# Designing a nanobody against TusB

Our target was the sulfurtransferase complex subunit TusB, from Gammaproteobacteria.

Target sequence: MSSLHTISRSSQHELLQACLKIINPGDEILFIEDGVYYCCDKKSLSLISRDNYVYGLREDLVARGLRDKQDALVEVVGYHKFVELTVQHSKTVSWF

Starting nanobody, numbered sequentially rather than by an antibody scheme: EVQLVESGGGLVQPGGSLTLSCAASGFTISNYVLAWYRQAPGKKRELVAGVLPHQSTAYMDSVKGRFTISRDNAKNSVYLQMNSLRAEDTAVYYCAALDISSDDPDNYYWGQGTLVTVSS

A model of the two together, with the target as the first chain:
Amino acid sequence: MSSLHTISRSSQHELLQACLKIINPGDEILFIEDGVYYCCDKKSLSLISRDNYVYGLREDLVARGLRDKQDALVEVVGYHKFVELTVQHSKTVSWF
Amino acid sequence: EVQLVESGGGLVQPGGSLTLSCAASGFTISNYVLAWYRQAPGKKRELVAGVLPHQSTAYMDSVKGRFTISRDNAKNSVYLQMNSLRAEDTAVYYCAALDISSDDPDNYYWGQGTLVTVSS
């Protein structure tokens, strides 16, 4: 049983840290809305285990001028993949 | 001595409401992430809701809109308001406190749990 964690804020560095204290192997992280600023935060991203894949929503990155500035760890995805992720995981946890 | 004590569990019909409380002693909750977890028989413990020191929250999507986590730092307490309860919400609910500034990955404080039974 695995979870998708959606993170929609970045102004509090503690939000990702709290998520990482709770996350399990096989869980995945999707940055959305203002959370996509984490996609450019190499220090914070370096704390994420290789067992947890990391995604950033393309539309939100583009809206903030961050497209192609994201770290190599982050896979950029559209809404179709977002829907697939919510179906692939038994649970979604929203961090806001 | 550090302690988290849950209360408010009980038997309730589907569609009903309960408020869970968790009182902390031996430490100040101000700088902790506070969370409610639950464990149903034969299932793994799962995060239900969390609240950060800066009032940001996390919810398992199946409870979002029905459950509300809140903290009262002055009373050193965290609450879970549970509305529109369903049979699948039946579980032992655990309060937890997590110091995110600590490098110790196992430095969690846990309560002993309070049973919520939702039965028609």

No binding experiments lie behind what follows; the structures and outcomes are all predictions.

## 1. S56V and I100K

We began with two mutations, S56V in the binder's CDR2 loop and I100K in CDR3. Ser56 had hydrogen-bonded to the target's Gln12, while Ile100 had rested against Glu14 and Ala18 on a target helix.

Were the binder to take on both, the predicted result would be a loss of binding, so the starting design remained our template. The model could not place this variant with confidence, and neither mutation could be singled out as the cause.

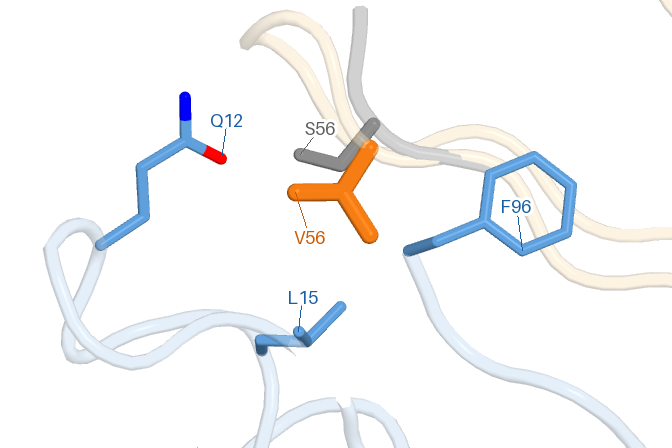
S56V laid onto the starting design's pose, with the old side chain in gray, the new one in orange, and target residues Gln12, Leu15 and Phe96 in blue. Dashes in these pictures mark polar contacts in a single prediction; the description keeps to bonds found in a majority of the models.

## 2. S56G

This design carried S56G alone, removing the side chain that had bonded to the target's Gln12.

When it was modeled, the complex was greatly stabilized, and it became the template. Gly56 only grazed the target's Leu15 and Phe96, while the binder's Ile100 gained contact with target Gln17. Why would less be more? Glycine takes little room and allows unusual backbone angles, so it may have let CDR2 settle more comfortably.

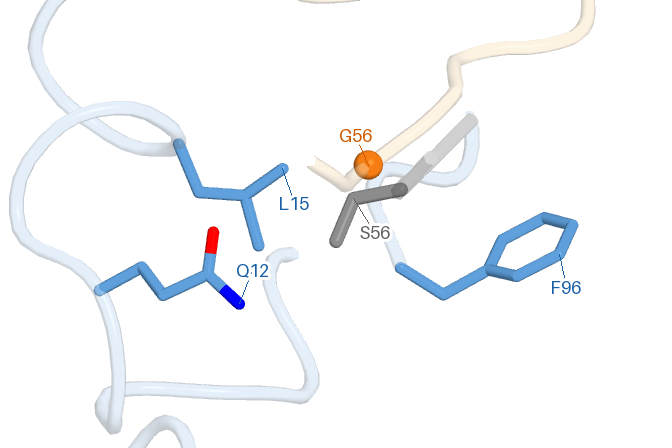
S56G beside the target's Gln12, Leu15 and Phe96.

## 3. G56S and D104N

Here G56S put serine back, and D104N removed a charge from CDR3. Gly56 had brushed the target's Leu15 and Phe96, and Asp104 had just reached its Lys21.

From what the model said, the pair likely diminished binding a great deal, and the template stood. Ser56 now hydrogen-bonded to the target's Arg9, Asn104 made no lasting contact, and the binder's Leu98 came away from target Lys21. Given design 2, serine was the likelier cause, though Asn104 may have contributed.

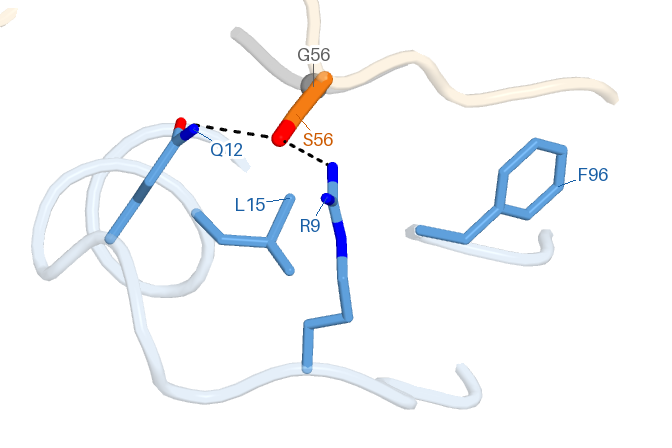
G56S with the target's Arg9, Gln12, Leu15 and Phe96.

## 4. H54Y and T57V

Next came H54Y and T57V, both in CDR2. His54 had leaned on the target's Glu14 and hydrogen-bonded to it, and Thr57 had paired backbone to backbone with Phe96 on a target strand.

Swapped into the template, these mutations did not appreciably alter predicted binding, and neither was kept. Tyr54 had no stable partner, while Val57 retained the backbone bond and added contact with Phe96. A loss and a gain may have canceled, or both may have mattered little.

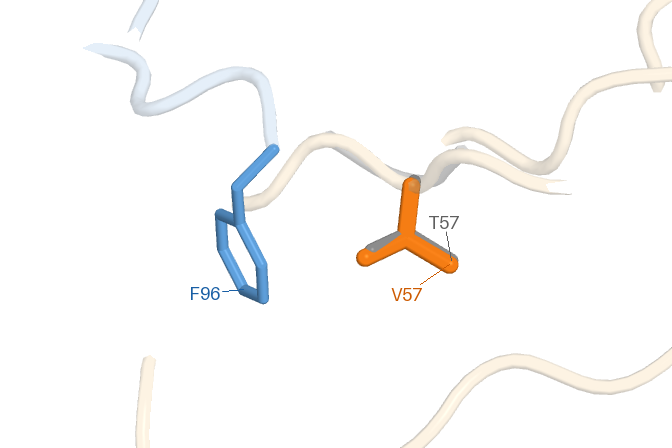
T57V next to the target's Phe96.

## 5. P53A and T57S

P53A and T57S made two CDR2 residues smaller. Pro53 had sat against the target's Glu14, and Thr57 had made that backbone bond to Phe96.

Were the binder to adopt both, we would expect essentially no change in binding, so the template stayed. Ser57 preserved the bond, but Ala53 lost touch with the target. The binder's His54 also stopped leaning on Glu14, and its Ile100 left the target's Gln17 and Ala18. Those losses made the even result hard to explain. Position 57 was probably tolerant because its bond came from the main chain.

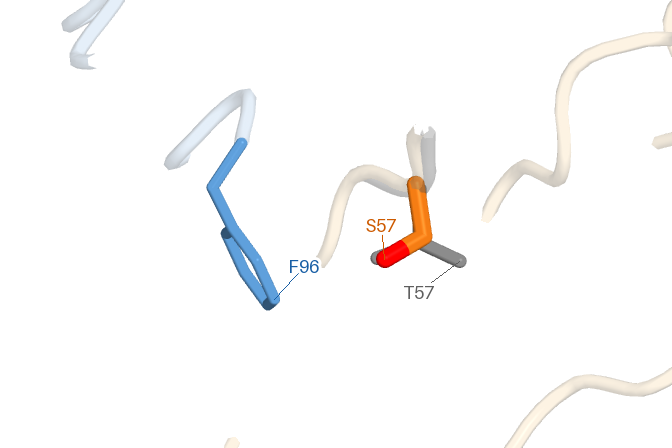
T57S alongside the target's Phe96.

## 6. P53H and D99Y

This design introduced two aromatic rings, P53H in CDR2 and D99Y in CDR3. Pro53 had contacted the target's Glu14, and Asp99 had skimmed its Lys21.

When the pair was modeled, the complex was strongly destabilized, and both were dropped. No reliable binding arrangement emerged. Either ring might have crowded the target helix, but we could not separate their effects.

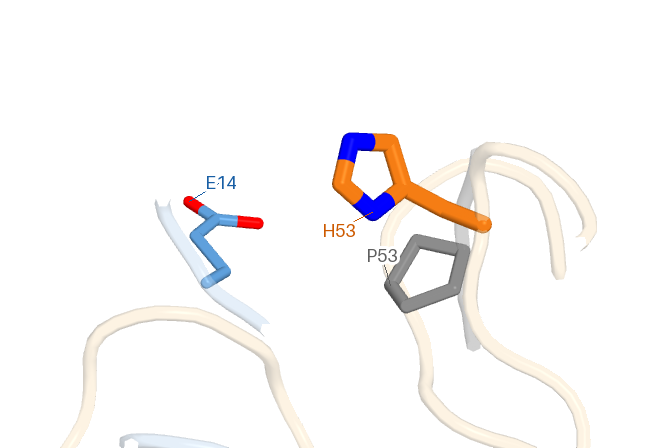
P53H with the target's Glu14.

## 7. Y108W

Y108W enlarged an aromatic residue in CDR3, where Tyr108 had hydrogen-bonded to the backbone of the target's Lys21.

By the model's account, this likely had no real effect on binding, and the template kept its tyrosine. Trp108 lay against the target's Ile22 instead, apparently trading a hydrogen bond for a hydrophobic contact of similar worth.

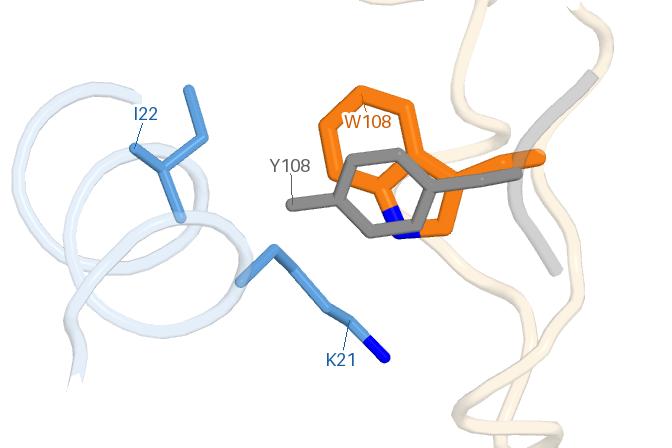
Y108W near the target's Lys21 and Ile22.

## 8. Y108D

At the same position, Y108D replaced the tyrosine that had bonded to the target's Lys21 backbone with a short acidic residue.

Swapped into the template, it boosted predicted binding, and we carried it forward. Asp108 formed a salt bridge with Lys21, and the binder's Leu98 gained contact with the target's Ile22. Meeting the lysine's positive charge probably offered more than either aromatic ring had.

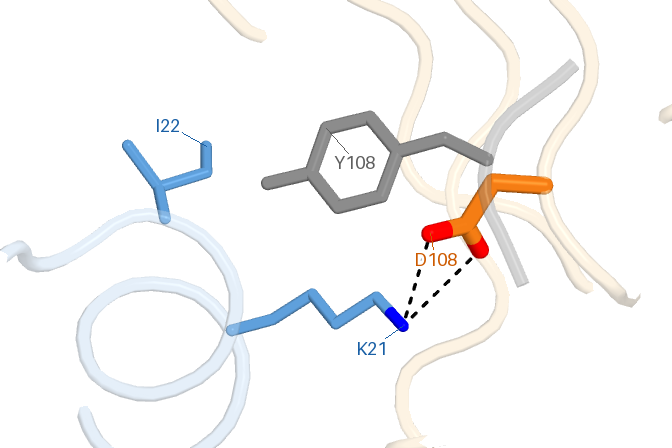
Y108D with the target's Lys21 and Ile22.

## 9. D108E

D108E kept the charge and added one methylene group to the binder side chain that had paired with the target's Lys21.

Were the binder to take on this mutation, the computed result would be weaker binding, so aspartate stayed. Glu108 found no steady partner, and the binder's Ile100 also lost Lys21. The binder's Val33, Leu47 and Leu52 gained contacts with the target's Ala18, Val93 and Trp95, respectively, but these did not compensate. The salt bridge seemed to depend on length as well as charge.

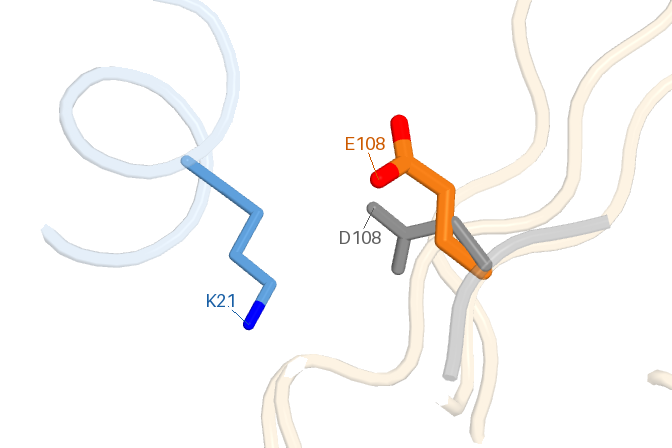
D108E and the target's Lys21.

## 10. Y59H

Back in CDR2, we came to Y59H. Tyr59 had made a backbone hydrogen bond with the target's Ser94 and rested against its Phe96.

When histidine was modeled there, the complex was destabilized, and the template was retained. His59 held the backbone bond but lost Phe96, and the binder's framework residue Lys64 lost both Ser94 and Phe96. The larger ring had probably covered the phenylalanine and helped position Lys64.

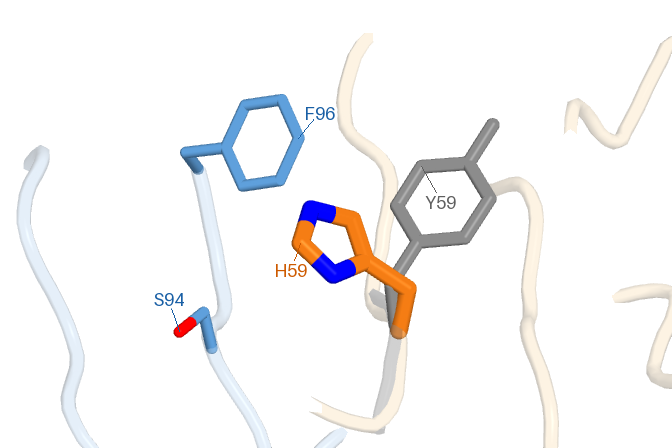
Y59H beside the target's Ser94 and Phe96.

## 11. A58G

One residue earlier in the binder, A58G removed the methyl group of Ala58, which had nestled against the target's Trp95.

From what the model said, this likely diminished binding, so alanine stayed. Gly58 made only glancing contact with the target's Ser94 and Trp95, although the binder's Val33 gained contact with target Ala18. Losing the methyl may have left a gap and loosened the paired strands.

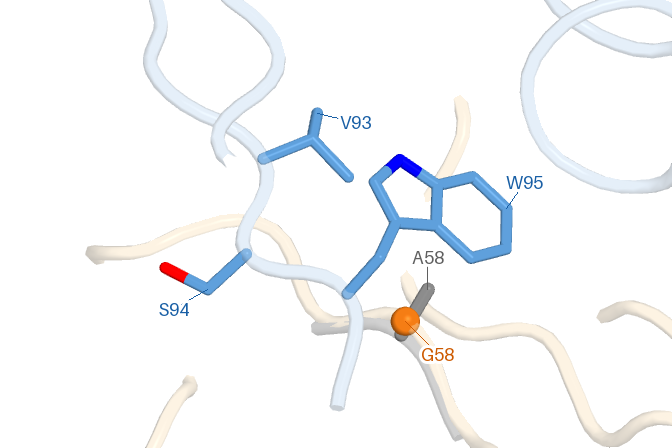
A58G opposite the target's Val93, Ser94 and Trp95.

## 12. A58T

A58T put a larger, branched side chain where the binder's alanine had met the target's Trp95.

Placed in the template, it severely impaired predicted binding and was set aside. The model settled on no dependable complex, so we had no contacts to read. Taken with the glycine result, this suggested a space that fitted a methyl group and little more.

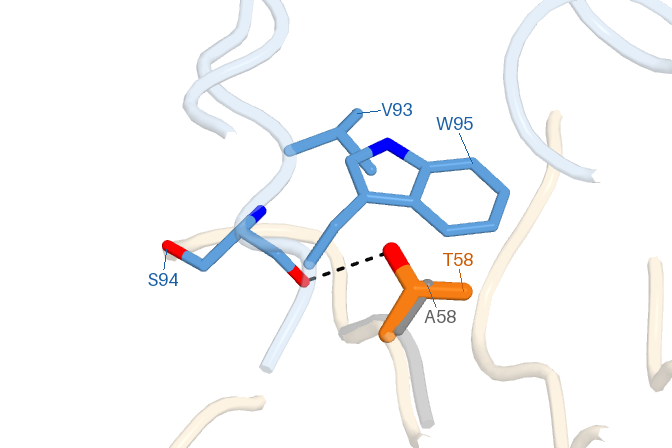
A58T with the target's Val93, Ser94 and Trp95.

## 13. Y59T

Y59T took the ring off the binder's Tyr59, which had lain against the target's Phe96 while its backbone bonded to Ser94.

Were the binder to carry threonine here, we would expect a loss of binding, and tyrosine was kept. As with histidine, the backbone bond survived, the Phe96 contact vanished, and the binder's Lys64 let go of Ser94 and Phe96. Two quite different replacements thus pointed to the value of the tyrosine side chain.

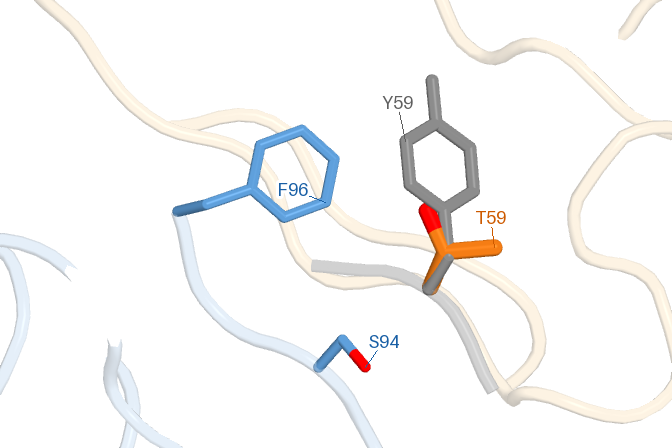
Y59T near the target's Ser94 and Phe96.

## 14. V33A

In CDR1, V33A trimmed a valine that had only just reached the target's Ala18.

When it was modeled, the complex was about as stable as before, and the template was unchanged. Ala33 made no consistent contact. The binder's His54 and Ile100 gained backbone hydrogen bonds to the target's Glu14 and Gln17, respectively, while binder Leu98 lost target Ile22. Valine had probably contributed too little to be missed.

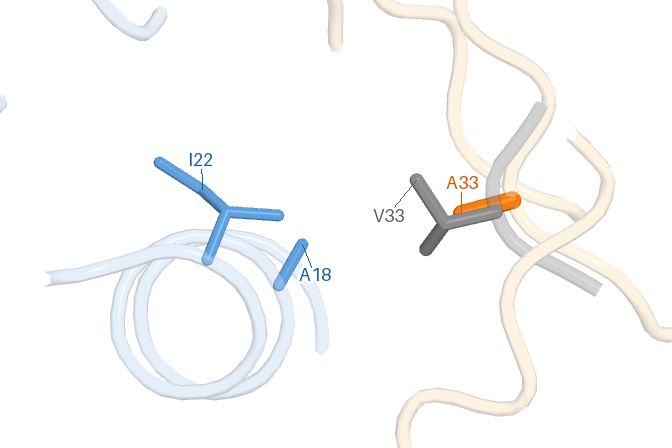
V33A with the target's Ala18 and Ile22.

## 15. L52Y

L52Y placed an aromatic ring in CDR2, where Leu52 had fitted against Glu14, Leu15 and Ala18 of the target helix.

According to the model, this likely diminished binding sharply, so leucine stayed. Tyr52 kept those partners and added the target's Trp95, and the binder's Val33 reached Ala18. However, the binder's Lys64 lost target Ser94, and its Ile100 lost target Lys21. The ring may have acted as a wedge, touching more locally while spoiling the fit farther away.

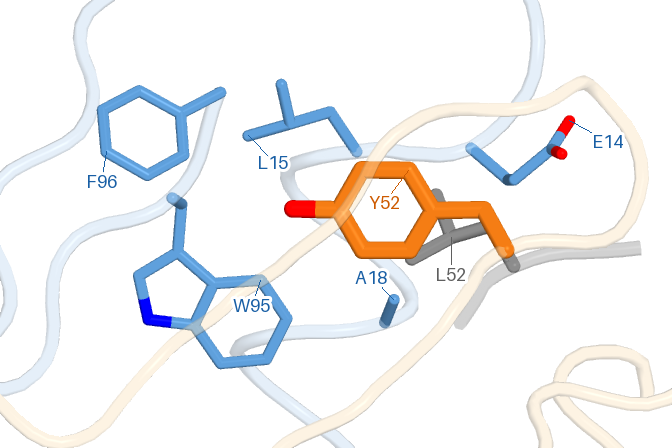
L52Y among the target's Glu14, Leu15, Ala18, Trp95 and Phe96.

## 16. V33L and Q55S

This design combined V33L in CDR1 with Q55S in CDR2. Val33 had grazed the target's Ala18, and Gln55 had lacked a regular partner.

Swapped into the template, the pair boosted predicted binding, and both were kept. Leu33 lay against the target's Ala18 and Ile22, Ser55 hydrogen-bonded to its Gln12, and the binder's Leu52 gained contact with target Trp95. Leucine plausibly spanned a gap that valine and alanine could not, but the gain could have come from either mutation or both.

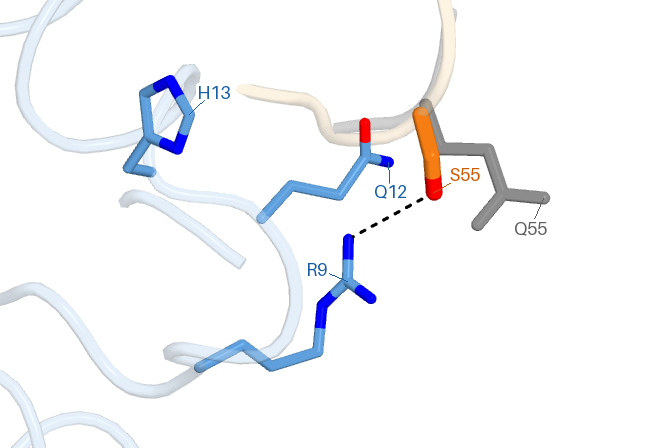
Q55S near the target's Arg9, Gln12 and His13.

## What the predictions favored

The best design in the series carried V33L, Q55S, S56G and Y108D. It was predicted to bind far better than the start, with a confidently modeled interface.

Its sequence was: EVQLVESGGGLVQPGGSLTLSCAASGFTISNYLLAWYRQAPGKKRELVAGVLPHSGTAYMDSVKGRFTISRDNAKNSVYLQMNSLRAEDTAVYYCAALDISSDDPDNDYWGQGTLVTVSS

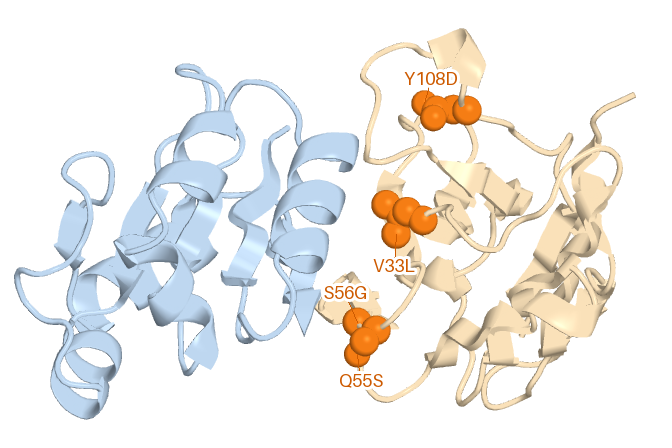
The whole final complex, with the target in pale blue, the binder in pale orange, and side chains that differ from the start as orange spheres.

So what did TusB want from a binder? Along the target's terminal strand, the predictions favored backbone pairing, with binder residues 57, 59 and 61 bonded to Phe96, Ser94 and Thr92. Position 57 appeared to accept valine or serine, but 58 did best as alanine against target Trp95, and 59 as tyrosine against Phe96. The framework's Lys64 also touched this strand and its Glu46 formed a salt bridge with target Lys91, though neither was varied.

Along the target helix, the favored design presented aliphatic side chains, namely Leu33, Leu47, Leu52, Leu98 and Ile100, with the short acid Asp108 meeting the target's Lys21. In CDR2, glycine was strongly preferred at 56, beside a Ser55 that reached target Gln12.

The predictions argued against serine at 56, shrinking or enlarging Ala58, smaller replacements for Tyr59, a bulky ring at 52, and a longer acid at 108. The pairs S56V with I100K and P53H with D99Y were also best avoided. On this surface, a side chain of the proper size seemed to count for more than an extra contact.